# Substitutions in an antibody Fv against UmuD

The target is the SOS mutagenesis protein UmuD from Acetobacter, possibly a single domain of it: MTTGYAGDRTTGFASPASDAIEGPIDLSEVLSLSKPNRYPVRVSGTSFSSRGVMNGDVLIADTVGAPASGRLVIASVSGQIILAELRNDHGRWLLISGDGSSQPLYVDPAKDVEIWGTVTALVRTEV

The starting Fv, with heavy and light chains each numbered sequentially: VH: QVQLVESGGGLVKPGGSLRLSCAASGFSLENRHMTWIRQAPGQGLEWVSYIHAFVGNTYYADSVKGRFTISRDNAKNSLFLQMNSLRVEDTAVYYCARAFFPYVISVWGQGTTVTVSS VL: DIQMTQSPSSLSASVGDRVTITCRASQSIGRYLNWYQQKPGKAPKLLIYAASYLYSGVPSRFSGSGSGTDFTLTISSLQPEDFATYYCQQGKDVLKITFGQGTRLEIK

Predicted structure:
Amino acid sequence: MTTGYAGDRTTGFASPASDAIEGPIDLSEVLSLSKPNRYPVRVSGTSFSSRGVMNGDVLIADTVGAPASGRLVIASVSGQIILAELRNDHGRWLLISGDGSSQPLYVDPAKDVEIWGTVTALVRTEV
Amino acid sequence: QVQLVESGGGLVKPGGSLRLSCAASGFSLENRHMTWIRQAPGQGLEWVSYIHAFVGNTYYADSVKGRFTISRDNAKNSLFLQMNSLRVEDTAVYYCARAFFPYVISVWGQGTTVTVSS
Amino acid sequence: DIQMTQSPSSLSASVGDRVTITCRASQSIGRYLNWYQQKPGKAPKLLIYAASYLYSGVPSRFSGSGSGTDFTLTISSLQPEDFATYYCQQGKDVLKITFGQGTRLEIK
């Protein structure tokens, strides 16, 4: 039976190692890196530590997907790139800092405040 | 103050090539989404191409994919549309425009005319 | 692809009239709907973004409403300078941006 030449099944072996782990993980698939328009950005600062985002983390941004309320976004304020929480305020998008250190800003094409992408994943390379 | 000025339009035969330019002033293209929109004579508006702010990812309408290339030169603060394998149906006024996510087109140039005719 | 259909294709109205133009999306686009005005021989201008927000410098007689698939542009009291073609545009699918076919407004 275990000689294995008798062709027992993929399930027929009591494989102790498979019980300890979930099995192979395709990191590119888990992070959706094969999708077009995924862009990694490195975090500088701690304003979103309450959301589990640490200095030095890599965020994966979706540069084309429609934004949603409650998501972290990469935004531009007069060309400066920032990390913000997005909120829908009566049909307008509002950018909120993670630590209350700055005033909320409406997304507004006339004031050069816009969204560049929505954060879809976080990668921390040092544990 | 914020201004976009297109150039490079003209008459070209089918199968030919043409390169449109768009000079931006009052803002830096590097940090802005930019797009090309066209309008055939007597017709509505048709989106042609888009380039993402900073990241630089490019997107194209199916009607132009593989024939047209959007690019920018940040040192010249200019946007370009390289048009190859031109067809009669590419005849239009081509507008350079600045966009905001989610894809609001807020600043338009005056347009440049491309005529593809034998 | 998200198709945008405007109604009517053209209309005539008098100064002072209330004018309504509709736009229908082939699938839900939330509030990612923009309106543009184009006068003859000129580039389009943004009027309304996110279905209902007036762009800077747009007169308050313009208003927008709707969400999902059905949207309306309203001019509450038509002025002579409002002669133009009006376009809606969906901003949800950035890979396939699409415009409505346009509504030509003639002032009588």
């Amino acid at each position: 039976m275990t000689t294995g030449y008798a062709g027992d099944r993929t399930t027929g072996f009591a494989s102790p190692a498979s019980d300890a782990i979930e099995g192979p993980i395709d990191l590119s698939e888990v992070l959706s890196l094969s999708k077009p328009n995924r862009y990694p950005v490195r975090v500088s600062g701690t304003s979103f530590s309450s959301r589990g985002v640490m200095n030095g983390d890599v965020l994966i941004a979706d540069t084309v997907g429609a934004p949603a309320s409650g998501r972290l976004v990469i935004a531009s304020v007069s060309g400066q790139i920032i990390l913000a929480e997005l909120r829908n305020d009566h049909g307008r998008w509002l950018l909120i800092s993670g630590d209350g250190s700055s005033q909320p800003l409406y997304v507004d094409p006339a004031k050069d405040v816009e969204i560049w992408g929505t954060v879809t994943a976080l990668v921390r390379t040092e544990v | 103050q914020v201004q976009l000025v297109e150039s490079g339009g003209g008459l070209v035969k089918p199968g030919g090539s043409l390169r449109l330019s768009c000079a931006a002033s009052g803002f830096s293209l590097e940090n802005r989404h930019m797009t090309w929109i066209r309008q055939a004579p007597g017709q509505g508006l048709e989106w042609v191409s888009y380039i993402h702010a900073f990241v630089g990812n490019t997107y194209y309408a199916d009607s132009v994919k593989g024939r047209f290339t959007i690019s920018r030169d940040n040192a010249k603060n200019s946007l370009f549309l390289q048009m190859n394998s031109l067809r009669v149906e590419d005849t239009a006024v081509y507008y350079c425009a600045r966009a905001f996510f989610p894809y609001v087109i807020s600043v338009w140039g005056q347009g440049t005319t491309v005529t593809v005719s034998s | 692809d998200i198709q945008m259909t405007q109604s009517p294709s053209s209309l005539s109205a008098s100064v002072g009239d209330r004018v309504t133009i509709t736009c229908r999306a082939s699938q839900s686009i939330g509030r990612y709907l923009n309106w543009y005005q184009q006068k003859p021989g000129k580039a389009p201008k943004l009027l309304i973004y996110a279905a209902s927000y007036l762009y800077s410098g747009v007169p308050s007689r313009f208003s927008g409403s709707g969400s999902g698939t059905d949207f309306t542009l309203t001019i509450s009291s038509l002025q002579p300078e409002d002669f133009a073609t009006y376009y809606c545009q969906q901003g949800k699918d950035v890979l396939k941006i699409t415009f409505g076919q346009g509504t030509r407004l003639e002032i009588k």

All structures and binding outcomes here come from computational prediction, not measurement.

## Heavy R32F + heavy F54V

Can CDR-H1 and CDR-H2 take R32F + F54V? The variant scores far below the parent sequence, with no reliable pose. Heavy R32 had formed a salt bridge with target D112, and heavy F54 had rested on target I81 and W116. Either loss could be responsible.

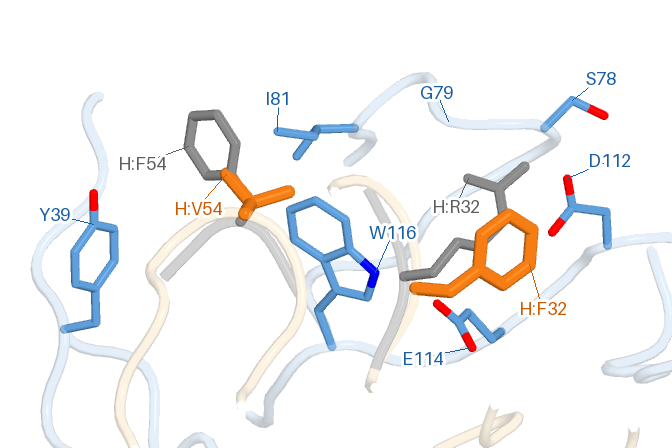
Heavy R32F + F54V overlaid on the parent pose near target I81, D112 and W116, with old side chains gray, new ones orange and target residues blue. The close-ups each come from a single predicted structure, whose polar contacts are dashed; a bond that most other predictions lack is treated as absent in the text.

## Heavy F101N

What does F101N do in CDR-H3? It scores far below the parent and cannot be placed confidently. The phenylalanine lies against target V64, P67 and I115, a nonpolar patch that probably offers little to a small amide.

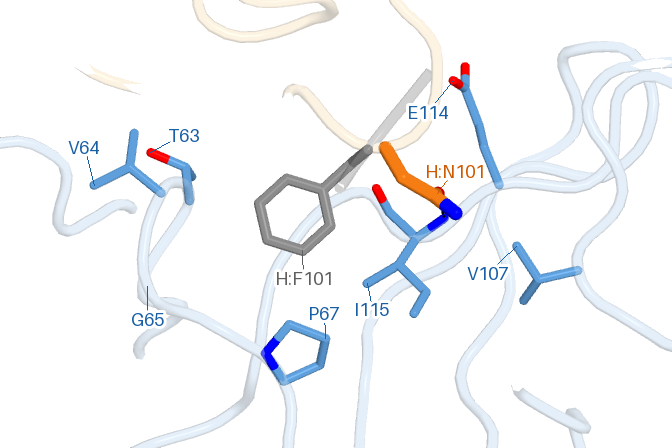
Heavy F101N beside target V64, P67 and I115.

## Light Y32E

How does Y32E fare in CDR-L1? It scores above the parent sequence and replaces it. The tyrosine had covered target A66 and P67 and hydrogen-bonded to the P67 backbone. Glutamate instead bonds to target W93, whose indole NH suits a carboxylate. That bond may outweigh the lost contacts, which include heavy F54 against target I81.

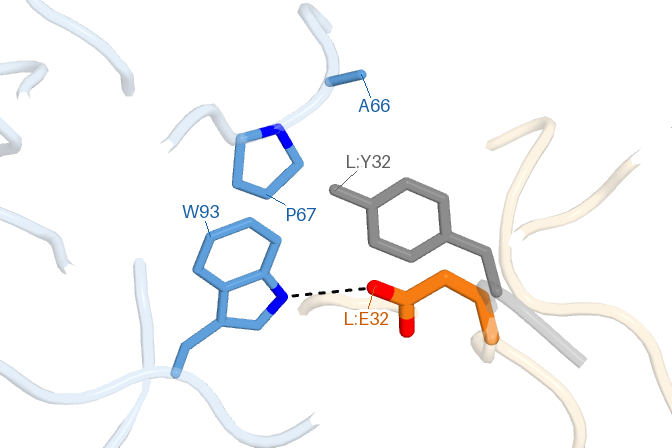
Light Y32E with target A66, P67 and W93.

## Heavy N31G + heavy V55T

What about N31G in CDR-H1 with V55T in CDR-H2? The pair scores above the parent, and both are carried forward. Heavy G31 only grazes target E114 and W116, where asparagine had leaned on W116. Heavy T55, valine-shaped but more polar, keeps target Y39 and adds T63, while heavy N57 loses its hydrogen bond to target N37. Neither substitution can be credited separately.

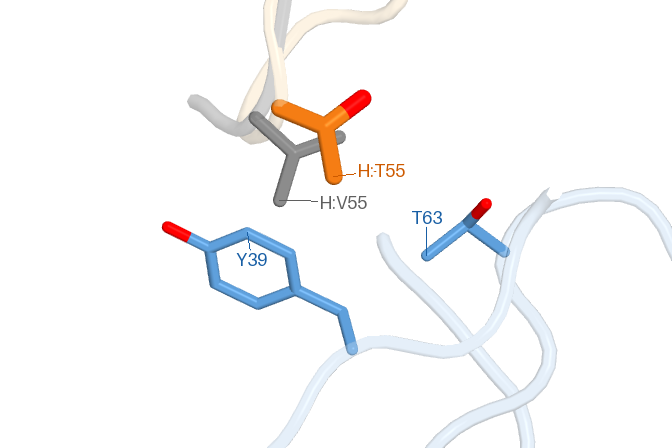
Heavy V55T with target Y39 and T63.

## Heavy F54V

Is F54V tolerated on its own? It scores below the parent. The ring now spans target Y39, V41 and W116, and valine misses V41. Heavy N57 regains its bond to target N37, but that apparently cannot make up for the smaller nonpolar surface.

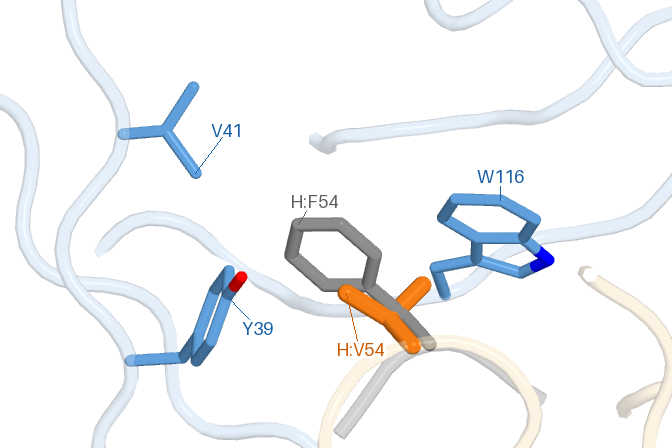
Heavy F54V among target Y39, V41 and W116.

## Heavy F100W

Does a larger ring, F100W, matter in CDR-H3? The variant scores level with the parent and is not kept. Like phenylalanine, tryptophan lies along target V107, D108, P109 and E114. It trades packing against target V113 for hydrogen bonds to the D108 and V113 backbone, and heavy R98 gains a salt bridge with target E114, all without net benefit.

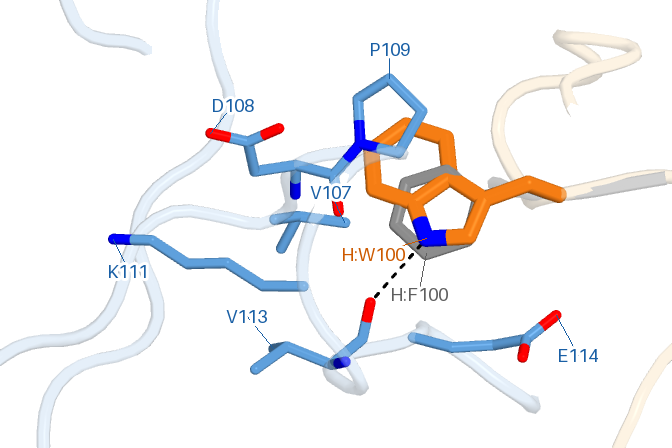
Heavy F100W along target V107, D108, P109, V113 and E114.

## Heavy F101M

Can methionine stand in through F101M? This variant falls far below the parent. Methionine keeps target I115 and meets E114, adding a backbone hydrogen bond, but leaves P67. Target W93 loses heavy P102 and light E32, and target V64 loses heavy Y59. The flat ring seems to support neighboring contacts in a way a flexible chain cannot.

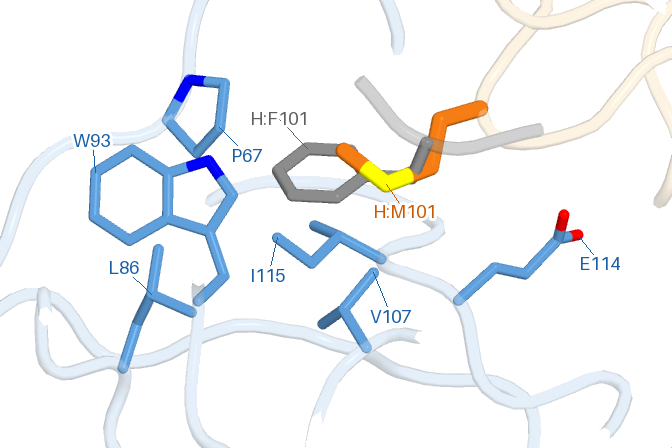
Heavy F101M near target P67, W93, E114 and I115.

## Light V94L

What does V94L change in CDR-L3? It scores about the same, so the parent stays. Both side chains touch target V64, and the extra carbon finds no new partner.

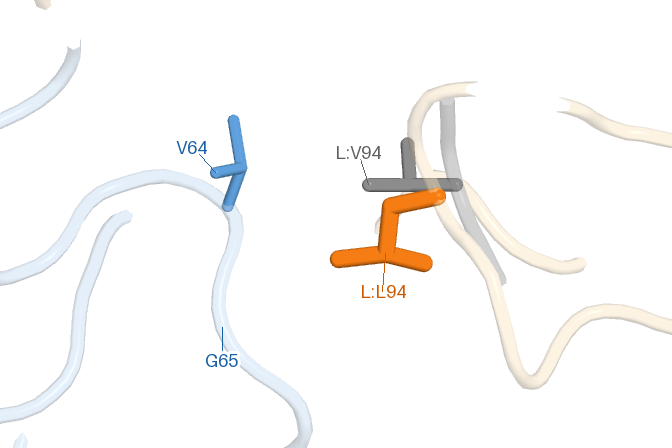
Light V94L beside target V64 and G65.

## Heavy F54N + light Y49D

How does heavy F54N combine with Y49D in the light framework? The pair scores far below the parent and yields no dependable pose. Heavy F54 had covered target Y39, V41 and W116, and light Y49 target R92 and P109. Small polar residues probably replace these rings poorly, though their separate effects are unknown.

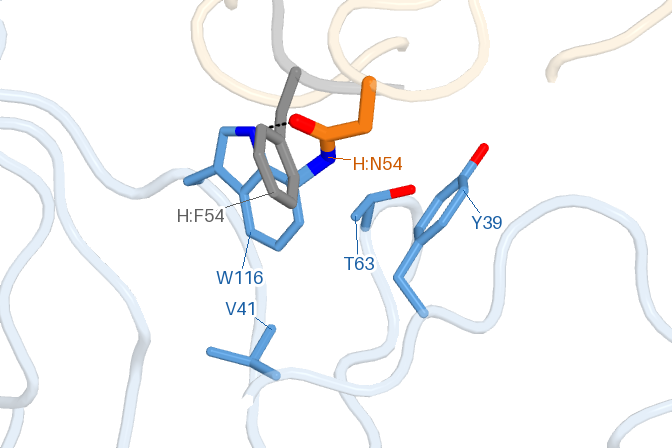
Heavy F54N near target Y39, V41 and W116.

## Heavy Y59T + light Y49F

And Y59T in CDR-H2 with light Y49F? This variant also scores far below the parent, its placement uncertain. Heavy Y59 had hydrogen-bonded to target N37 and rested on N37 and V64, which threonine may be too short to reach. Light F49 keeps the ring but drops the hydroxyl, and either change could matter.

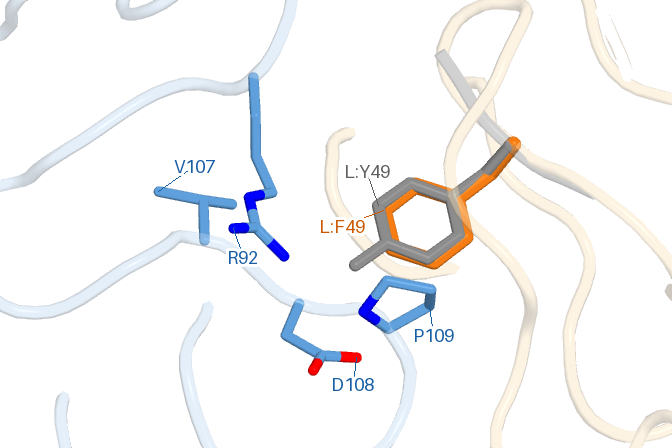
Light Y49F overlaid on the parent pose near target R92 and P109.

## Heavy F100R

What happens when F100R brings a charge into CDR-H3? It scores above the parent and becomes the new parent sequence. Arginine keeps the ring's contact with target P109, hydrogen-bonds to the backbone of D108, P109, K111 and V113, and forms a salt bridge with E114. Heavy R32 and R98 also engage target E114, and heavy P102 meets target P67.

Tryptophan made some of these bonds without a gain, so the likely advantage is a positive group that can serve both a cluster of backbone carbonyls and an acid.

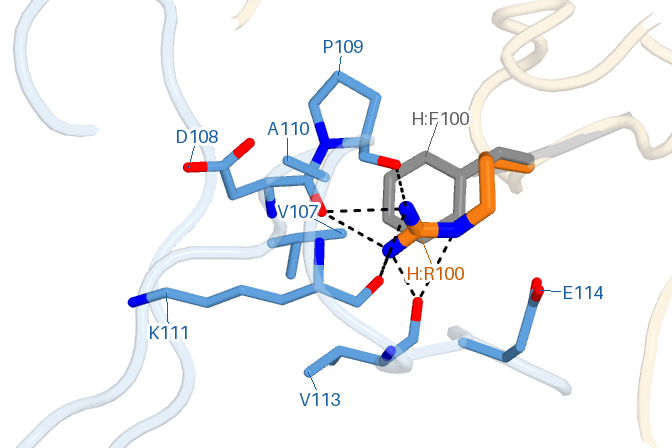
Heavy F100R with target D108, P109, K111, V113 and E114.

## Heavy Y59K + light Y53I

Can heavy Y59K and Y53I in CDR-L2 replace these tyrosines? Together they score below the parent. Heavy K59 loses the bond to target N37 and finds no lasting partner. Light I53 keeps target R92 but neither touches H90 nor bonds to its backbone. Light R31 slips off target H90, light Y49 off R92 and heavy P102 off P67. Losses on either chain could explain the drop.

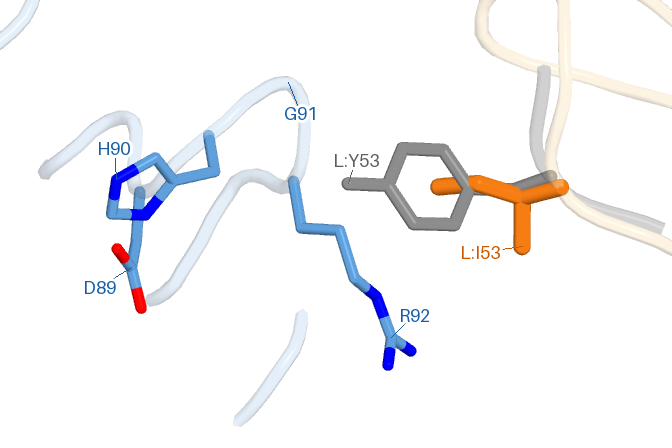
Light Y53I beside target H90 and R92.

## Heavy S106T + light Y49K

Where does S106T in CDR-H3 with light Y49K land? It scores far below the parent, without a trustworthy pose. Both original residues touch target P109. Threonine might crowd it, or lysine might be repelled by target R92, which the tyrosine also contacts.

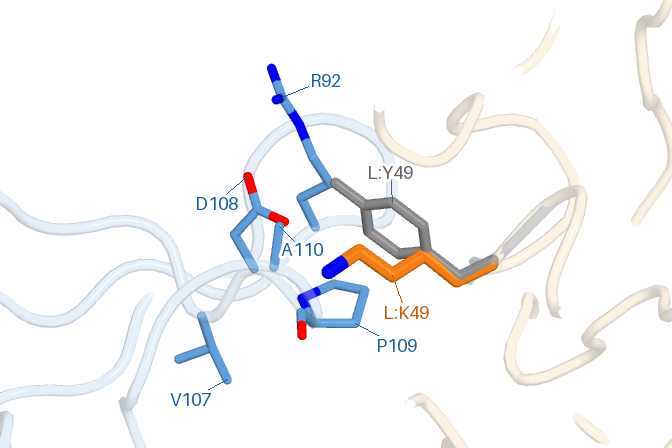
Light Y49K overlaid on the parent pose near target R92 and P109.

## Heavy F101G

What if F101G removes this side chain altogether? The variant scores far below the parent, and no convincing pose emerges. Glycine offers nothing to cover target V64, P67 and I115, and may also loosen CDR-H3.

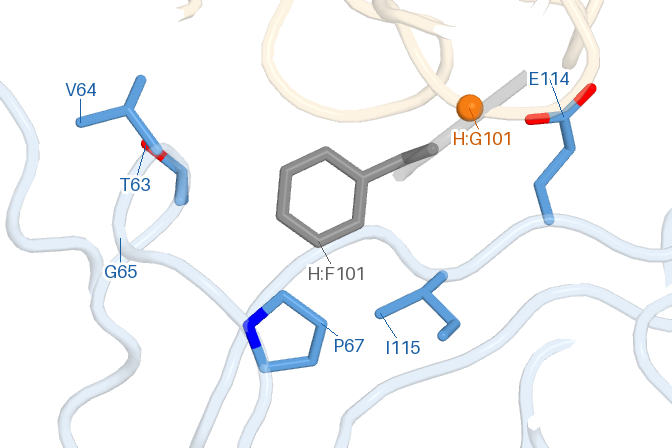
Heavy F101G overlaid on the parent pose near target V64, P67 and I115.

## Heavy Y59V + heavy F101G

Does adding Y59V to F101G alter the picture? The pair likewise scores far below the parent and has no settled pose. Valine lacks the hydroxyl that could bond to target N37, but F101G alone already causes a drop this large, so little is learned about heavy position 59.

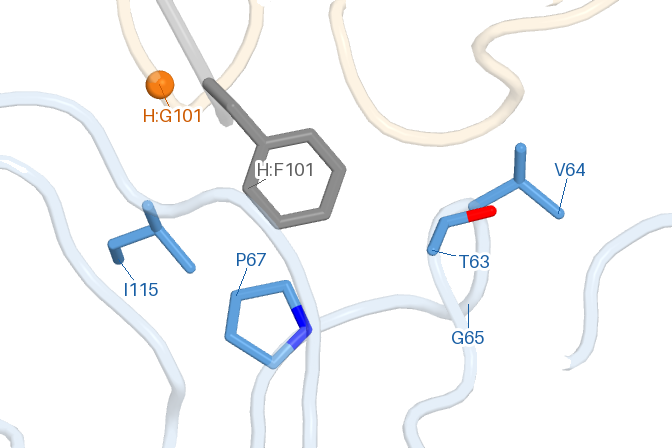
Heavy F101G overlaid on the parent pose near target V64, P67 and I115.

## Heavy F54Y + heavy S106A

How do F54Y + S106A compare? They score on a par with the parent, which stays. Heavy Y54 keeps target Y39 and W116 and exchanges V41 for I81, while heavy A106 only brushes target P109. Heavy P102 leaves target P67, and light K92 leaves target A66. Keeping an aromatic ring at heavy 54 plausibly preserves the fit.

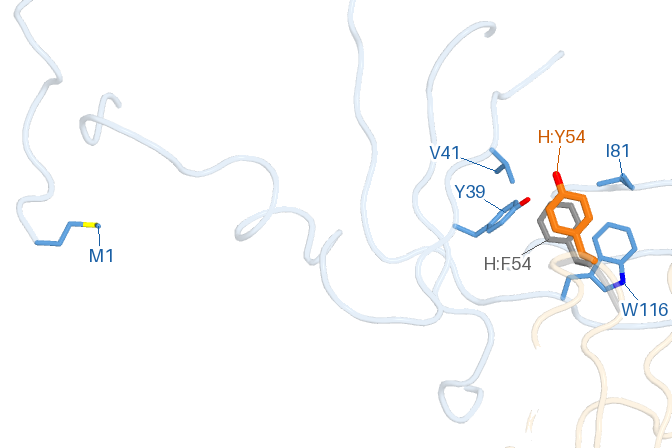
Heavy F54Y among target Y39, V41, I81 and W116.

## Light Y49W

Is there room for Y49W in the light framework? It scores about even with the parent and is not adopted. Tryptophan retains target R92 and P109 and adds D108, while light K92 loses target A66. The larger ring appears to fit without adding an advantage.

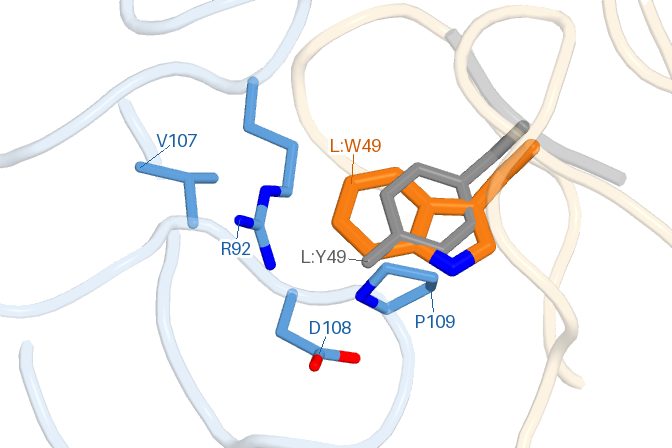
Light Y49W with target R92, D108 and P109.

## The resulting design

The best design carries heavy N31G + V55T + F100R and light Y32E. It scores far above the starting Fv, with moderate confidence in the predicted interface.

Its sequences are: VH: QVQLVESGGGLVKPGGSLRLSCAASGFSLEGRHMTWIRQAPGQGLEWVSYIHAFTGNTYYADSVKGRFTISRDNAKNSLFLQMNSLRVEDTAVYYCARARFPYVISVWGQGTTVTVSS VL: DIQMTQSPSSLSASVGDRVTITCRASQSIGRELNWYQQKPGKAPKLLIYAASYLYSGVPSRFSGSGSGTDFTLTISSLQPEDFATYYCQQGKDVLKITFGQGTRLEIK

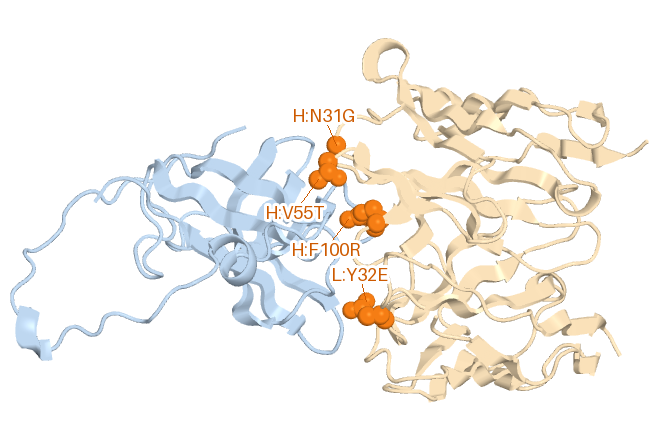
The final complex, with the target pale blue, the binder pale orange and side chains that differ from the start as orange spheres.

## What UmuD wants from a binder

The predictions favor aromatic rings on the target's nonpolar patches. Heavy F101 belongs over target V64, P67 and I115, where asparagine, methionine and glycine all score far lower. Heavy 54 suits phenylalanine, or probably tyrosine, against target Y39 and W116.

Beside these patches, they favor well-placed charges: heavy R100 for target E114 and the nearby backbone, heavy R32 and R98 alongside it at target D112 and E114, and light E32 for target W93. Heavy G31 and T55 are supported only as a pair.

Light 49 accepts tyrosine or tryptophan over target R92 and P109, and light 94 accepts valine or leucine, so extra bulk alone brings no predicted gain. Heavy Y59 and light Y53 are best kept for their hydrogen bonds to target N37 and H90, though they were only changed in pairs. The same caveat applies to avoiding a charge at light 49. Most clearly, the predictions argue against giving up the rings at heavy 54 and 101.